The binder covers a patch of a bacterial HEPN domain-containing protein where helices, carrying both charged and aliphatic side chains, lie beside a loop with aromatic, methionine and acidic residues. It is a minibinder of 63 residues, and it meets this surface mainly through its first and third helices. All structures and binding effects described here are computed, and none has been measured.

Target sequence: MELLSMKKEHLEWIKIAEKDLLTAKTMIEIDTPPLEIICYHCEQAAEKYLKAYLIFNGEPIAKTHDLVFLNKKCIERDKDFEKITKECIRLTNYGVNIRYPNFMDIIREDAEIALRDVKKIIDLINKKI

Starting binder, the initial baseline: MLSRRQQRGELLRYMHRLFDANDAAGLYEAYEEFERRFPDVLAPFQREFERMFAALRRAAERR

Folding the sequences together gives this model.
Amino acid sequence: MELLSMKKEHLEWIKIAEKDLLTAKTMIEIDTPPLEIICYHCEQAAEKYLKAYLIFNGEPIAKTHDLVFLNKKCIERDKDFEKITKECIRLTNYGVNIRYPNFMDIIREDAEIALRDVKKIIDLINKKI
Amino acid sequence: MLSRRQQRGELLRYMHRLFDANDAAGLYEAYEEFERRFPDVLAPFQREFERMFAALRRAAERR
């Protein structure tokens, strides 16, 4: 019976998201941190947390990596998610959209902001699930 | 002297600071600067900039 609970399925997404977050937090502390990879994992953690929220609320999982789209679905259920719109806009491109070799100027400040952005997203979602 | 890639990064970070401050006029001026200076790489950022302006417009309309 509990295996059919939508609440249990969302916990599997959160478990994976926490590995992404741990990776980002650990890597920023090493010498010459891989800043692009840190930002990528921040985006991945946010994506999985947003999907977990939607699953928790009985929504079908959208097959997208677009954080702004996912957050719009969250806003439709709870206007409080408007508070993380800016963070979603800033993070969403780290996942897939920027592949130009001349374009990837990611500095330590960007990774530190990405970690703060994803923390804000996760904190909001943890209050709602 | 900063490379063009570094100059783009600085302008993008500035645009995000203007966005965080809800400075729509400043953001539009920065967008015009980006379009003028970096037209060859504008397309991959166009959706992001449109989303910034839409978010500021929506916030202003709710007031």
């Amino acid at each position: 019976m509990e295996l059919l609970s939508m609440k249990k399925e969302h916990l599997e997404w959160i478990k994976i998201a926490e590995k992404d977050l741990l990776t980002a937090k650990t890597m920023i502390e090493i010498d010459t941190p891989p800043l692009e990879i840190i930002c990528y994992h921040c985006e991945q953690a946010a994506e999985k947390y947003l999907k977990a929220y939607l699953i928790f609320n009985g929504e079908p999982i959208a097959k997208t990596h677009d954080l702004v789209f996912l957050n719009k679905k969250c806003i439709e259920r709870d206007k409080d998610f408007e508070k993380i719109t800016k963070e979603c806009i800033r993070l969403t491109n780290y996942g897939v959209n920027i592949r130009y070799p001349n374009f990837m100027d990611i500095i330590r400040e960007d990774a530190e902001i990405a970690l703060r952005d994803v923390k804000k997203i996760i904190d909001l979602i943890n209050k709602k699930i | 002297m900063l490379s063009r890639r570094q100059q783009r990064g600085e302008l993008l970070r500035y645009m995000h600071r203007l966005f965080d401050a809800n400075d729509a006029a400043g953001l539009y001026e920065a967008y015009e600067e980006f379009e003028r200076r970096f037209p060859d790489v504008l397309a991959p950022f166009q959706r992001e900039f449109e989303r910034m302006f839409a978010a500021l417009r929506r916030a202003a309309e709710r007031r």

## Design 1: H16K and F19L

Together, H16K and F19L in helix 1 are predicted to be strongly deleterious. In the baseline, binder H16 rests against target R90, while binder F19 lies against target K86 and I89 and hydrogen-bonds to that lysine through its backbone. Both rings are lost, but the variant cannot be placed reliably on the target, so its contacts are unknown. Neither substitution is kept.

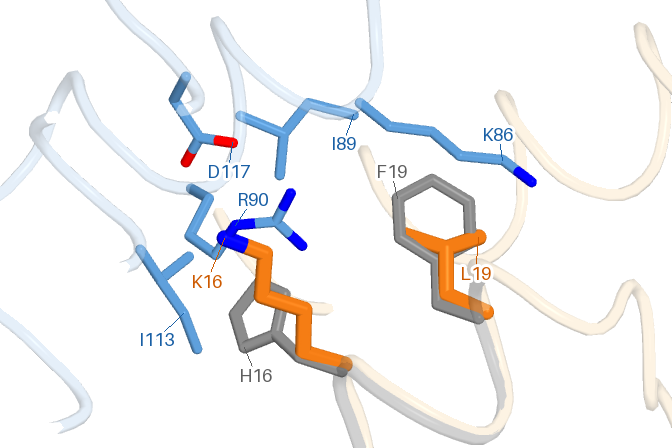
F19L and H16K overlaid on the baseline pose near target K86, I89 and R90, with old side chains gray, new ones orange and target residues blue. Each close-up shows one of several predicted models, with close polar atoms joined by dashes; the text follows the consensus of the predictions, so the two can differ.

## Design 2: F45M and R51Y

The helix 3 pair F45M and R51Y is predicted to diminish binding and is set aside. Binder F45 sits against target F103, whereas methionine only grazes target N93 and N97. Binder Y51 replaces a salt bridge to target D66 with a hydrogen bond and packing, and still touches target V68 and I89. Losing either the aromatic contact or the charge pair could account for the decline.

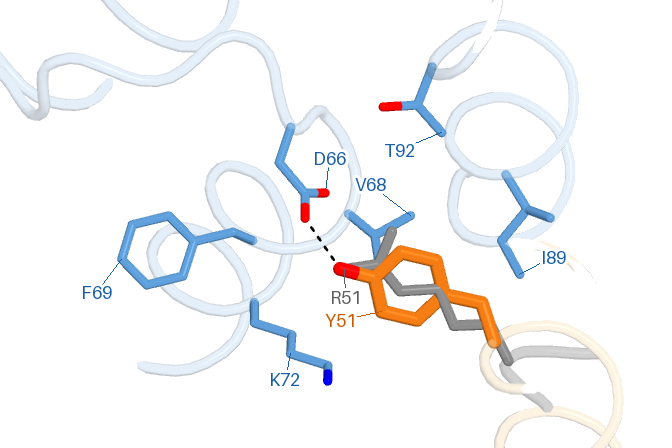
R51Y beside target D66, V68 and I89.

## Design 3: H16K

On its own, H16K is predicted to diminish binding sharply, and the baseline stands. No dependable bound arrangement emerges. A positive lysine may be a poorer neighbour for target R90 than histidine is, at least in this sequence background. This substitution could explain design 1 without any contribution from F19L.

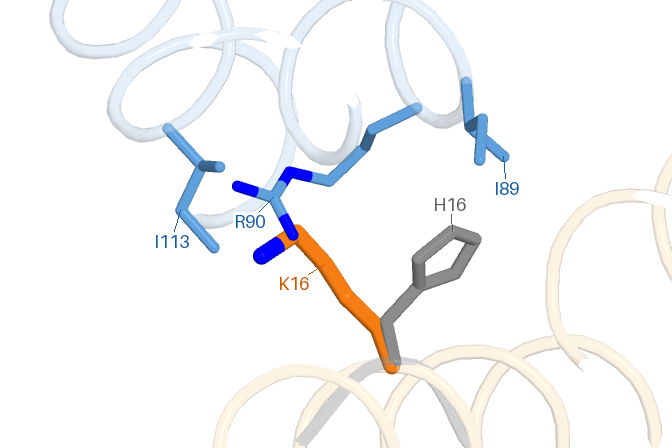
H16K overlaid on the baseline pose near target I89, R90 and I113.

## Design 4: D20L

D20L, in helix 1, is predicted to be highly deleterious and is dropped. The backbone hydrogen bond to target K86 survives, but leucine cannot reproduce the aspartate's salt bridge with target R90. The negative charge therefore appears valuable at this basic patch.

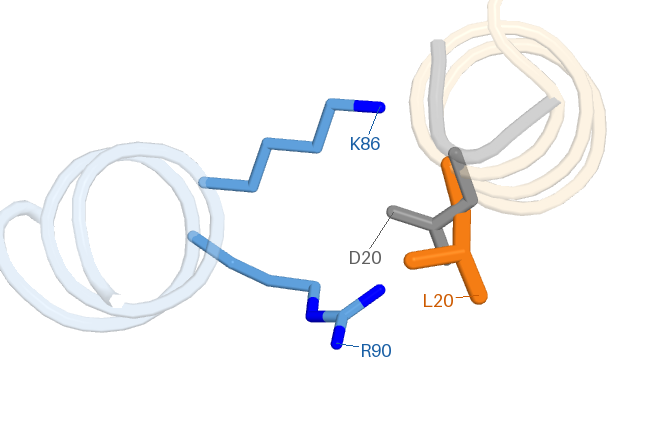
D20L beside target K86 and R90.

## Design 5: R5Q, L12D and M52L

Combining R5Q, L12D and M52L is predicted to diminish binding greatly, so none is retained. Binder R5 lies along the target loop at N102, M104 and D105 and hydrogen-bonds to its backbone. Binder L12 has no persistent partner, and binder M52 only brushes target I89. Shortening the arginine or putting a charge in place of leucine could be costly, but the variant's placement is too uncertain to tell.

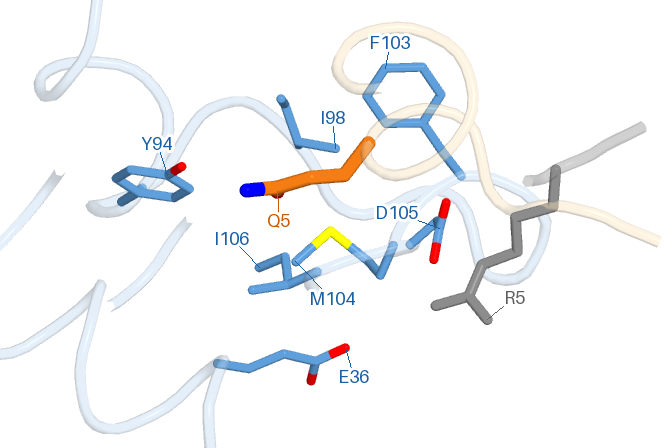
R5Q overlaid on the baseline pose near target E36, M104 and D105.

## Design 6: G9N, R51I and R62K

G9N, R51I and R62K are jointly predicted to be very deleterious, and the baseline is unchanged. Binder G9 sits just within reach of target D105, while binder R51 and R62 form salt bridges with target D66 and E82, respectively. Asparagine adds bulk and isoleucine removes a charge, but without a trustworthy complex the cause remains open.

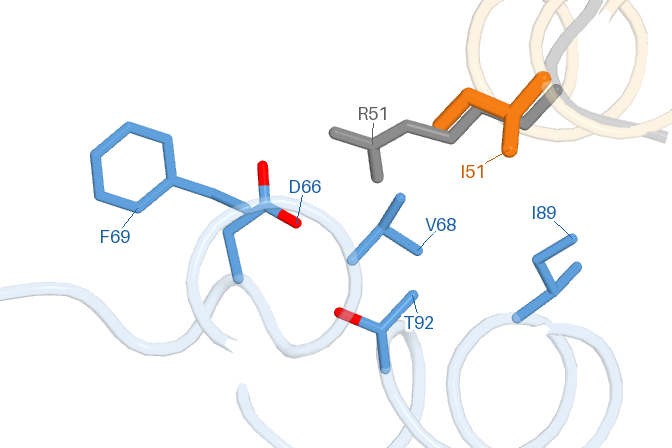
R51I with target D66, V68 and I89.

## Design 7: R13H, R47Y and E48Y

The set R13H, R47Y and E48Y is predicted to diminish binding severely and is discarded. In the baseline, binder R13 pairs with target D110, binder R47 pairs with target D66, and binder E48 hydrogen-bonds to target N93. Removing both arginines plausibly weakens charge complementarity, although the new side chains cannot be located with confidence.

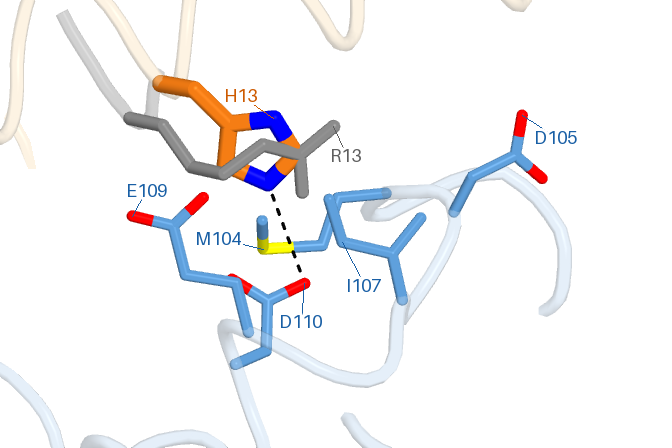
R13H with target D105, I107 and D110.

## Design 8: L12V

L12V, in helix 1, is predicted to boost binding and gives the new baseline. Leucine has no lasting target contact, but valine packs against target M104, as binder F45 now also does. The smaller, branched side chain may let the methionine settle into a hydrophobic cluster. That gain apparently outweighs the contacts that binder R5 and R8 lose with target N102.

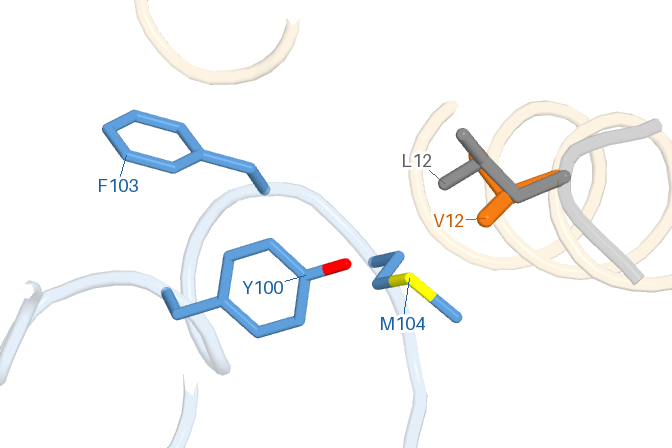
L12V near target Y100, F103 and M104.

## Design 9: Q6F

The substitution Q6F is predicted to be deleterious, so glutamine stays. Near the start of helix 1, the glutamine touches target D105, whereas phenylalanine leans on target I107. Binder R5 switches its salt bridge from target E36 to target D105, and binder R13 loses its own bridge to that aspartate. The new hydrophobic contact seems not to repay this disturbance of the charge network.

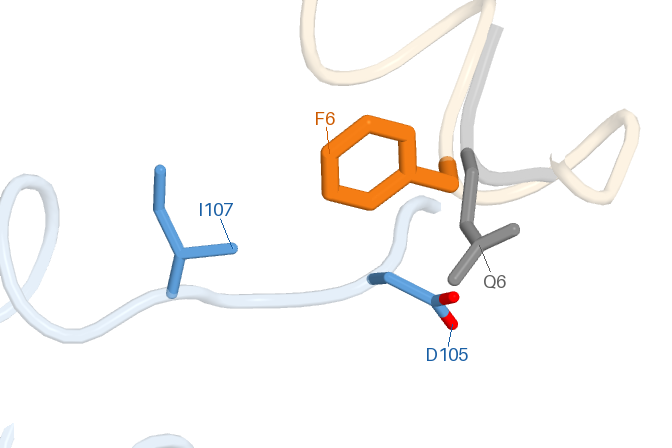
Q6F beside target D105 and I107.

## Design 10: R8I and E48Q

R8I with E48Q is predicted to be beneficial, and both join the baseline. Binder I8 gives up the arginine's hydrogen bond to the backbone of target F103 but packs against both F103 and M104 of the target, a suitably nonpolar pair. Binder Q48 keeps a hydrogen bond to target N93, packs against it, and exchanges a bond to target Y100 for one to the backbone of target I89. Unlike a carboxylate, its amide can donate a hydrogen bond to a backbone carbonyl. Either substitution, or both, may supply the gain.

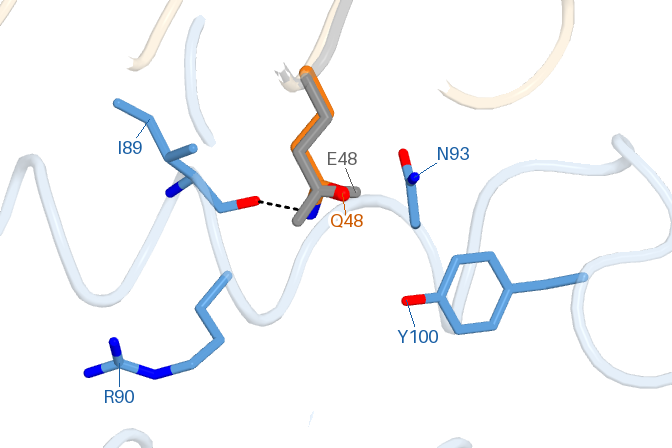
E48Q among target I89, R90, N93 and Y100.

## Design 11: A43G

A43G is predicted to be neutral and is not adopted. Neither alanine nor glycine at this helix 3 position makes sustained contact with the target, which fits the lack of effect.

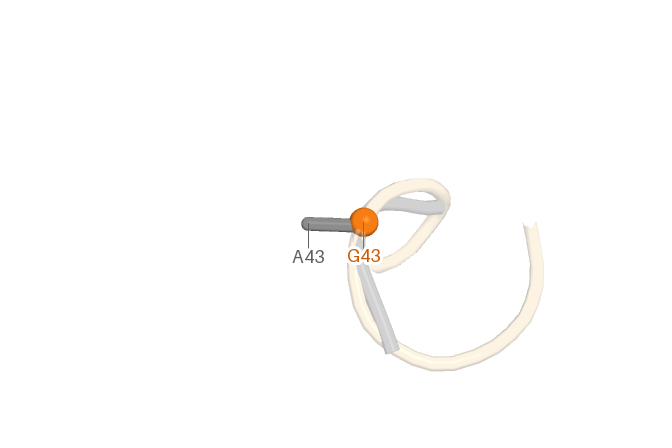
A43G, with no target residue near enough to be drawn.

## Design 12: R58T

With R58T, predicted binding is essentially unchanged, and the baseline keeps its arginine. Threonine loses the salt bridge to target E82. This pairing, late in helix 3, seems to contribute little, perhaps because binder R62 can engage the same glutamate.

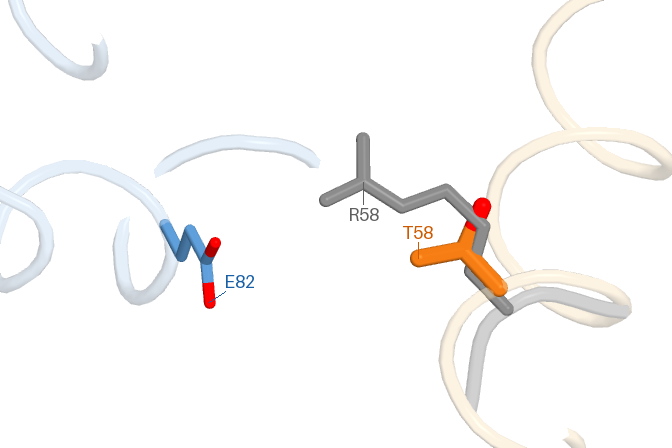
R58T with target E82.

## Design 13: R5Y, R13V and A55L

R5Y, R13V and A55L together are predicted to be strongly deleterious and are rejected. In the baseline, binder R5 hydrogen-bonds to the backbone of target P101 and M104, and binder R13 forms salt bridges with target D105 and D110. Binder A55 scarcely reaches target I89. Loss of the arginines is a likely cause, but the variant has no reliable binding position, and crowding by leucine cannot be excluded.

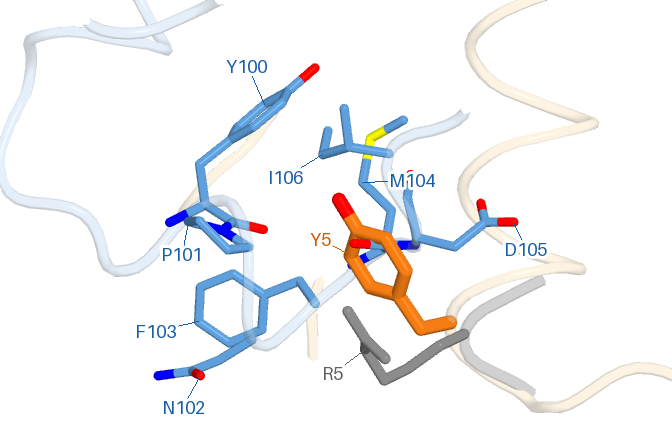
R5Y overlaid on the baseline pose near target P101, M104 and D105.

## Design 14: Q6L, R13A and P44Q

Introducing Q6L, R13A and P44Q is predicted to diminish binding steeply, and the baseline holds. Binder Q6 normally touches target D105, and binder P44 touches target F103. Alanine cannot make the salt bridges of binder R13, which again casts suspicion on that loss. The modelled complex is too doubtful, however, to separate the effects.

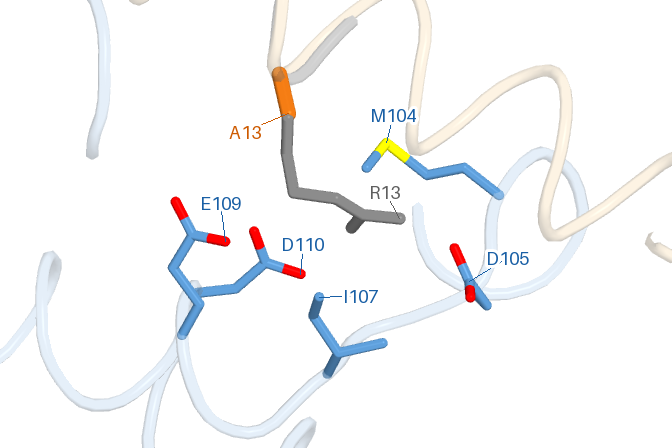
R13A overlaid on the baseline pose near target D105, I107 and D110.

## Design 15: R51Y, R58A and R62A

The combination of R51Y, R58A and R62A is predicted to be neutral and is not carried forward. Both alanines abandon salt bridges to target E82, while binder Y51 again trades the bridge to target D66 for a hydrogen bond and packing. These helix 3 charges appear dispensable, although gains elsewhere, including a bridge from binder R5 to target E36, may compensate. The result also suggests, without proving, that F45M is the liability in design 2.

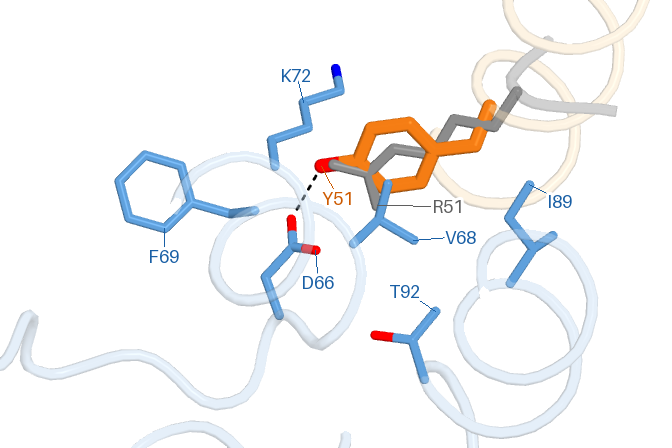
R51Y near target D66, V68, F69 and I89.

## Design 16: H16K, P44Y and R51Y

As a group, H16K, P44Y and R51Y are predicted to boost binding, and all enter the baseline. Where proline touches only target F103, binder Y44 also reaches target V96 and hydrogen-bonds with target N93. Binder Y51 again bonds to target D66 and covers target V68 and I89. Binder K16 only skims target R90 and Y94, giving up the histidine's packing, while binder Q48 gains a bond to the backbone of target R90.

The broader contact of binder Y44 is an attractive explanation, but no design isolates it. H16K, so damaging to predicted binding in design 3, is accommodated here, so its effect may depend on the surrounding sequence or be outweighed.

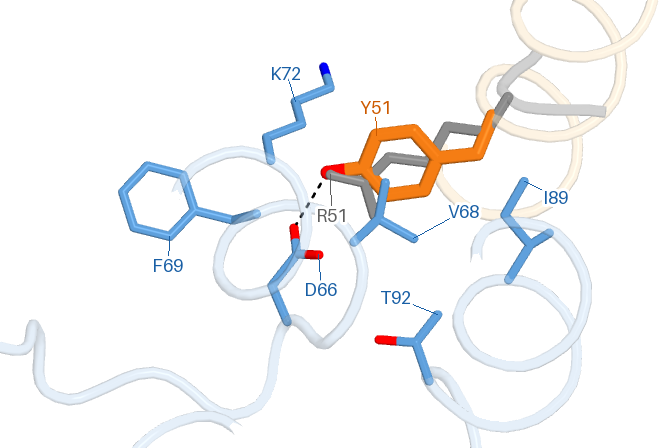
R51Y among target D66, V68, K72 and I89.

## Design 17: A25E and F45Y

A25E and F45Y are predicted to have a neutral joint effect, and neither is kept. Binder position 25, in helix 2, has no regular target partner before or after. Binder Y45 retains the phenylalanine's contact with target M104 but loses that with target F103, suggesting some latitude for an aromatic side chain in this background.

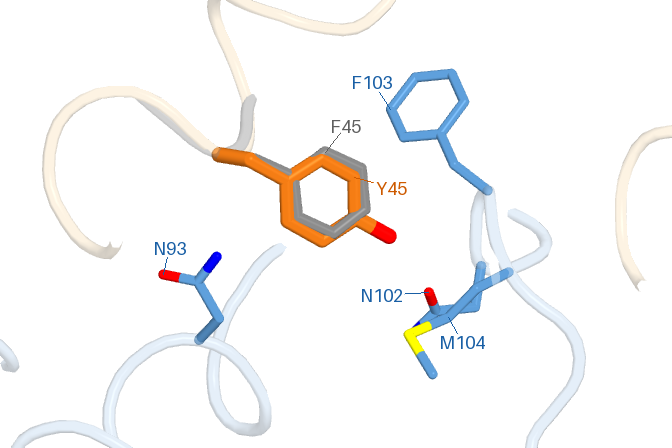
F45Y near target N93, F103 and M104.

## The resulting binder and its target

The best design overall is design 16, which carries R8I, L12V, H16K, P44Y, E48Q and R51Y. Together these are predicted to boost binding greatly over the starting binder, and the interface is modelled with confidence.

Final sequence: MLSRRQQIGELVRYMKRLFDANDAAGLYEAYEEFERRFPDVLAYFQRQFEYMFAALRRAAERR

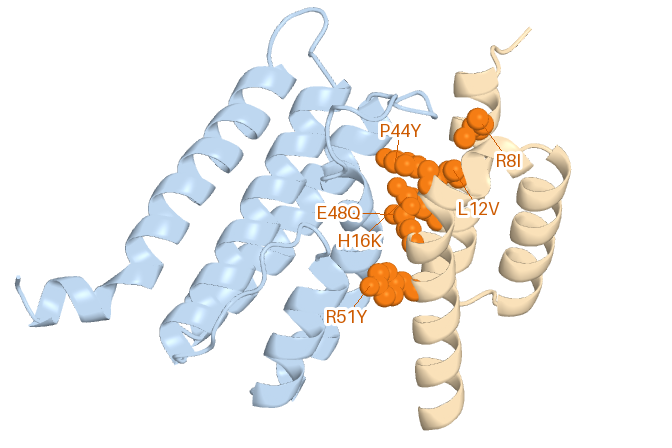
The whole final complex, with the target pale blue, the binder pale orange and side chains that differ from the start as orange spheres.

The predictions favor a hydrophobic surface around target F103 and M104, built from aliphatic binder residues I8, V12 and V41 and aromatic rings at binder positions 44 and 45. Of the retained substitutions, only L12V shows a predicted benefit in isolation. Around target I89, the favored binder offers F19, Y51 and M52, with the amide of its Q48 bonding to target N93 and the nearby backbone.

Charge is favored at particular places. The clearest case is an acid at binder position 20, facing target R90. Arginines at binder positions 5 and 13 also appear to suit the target's loop backbone and its D105 and D110, though that evidence comes from combined substitutions. Salt bridges to target E82 seem optional. The predictions argue against removing those helix 1 charges, placing phenylalanine at binder position 6, or adding H16K alone to the starting sequence, and more tentatively against giving up the ring at binder position 45.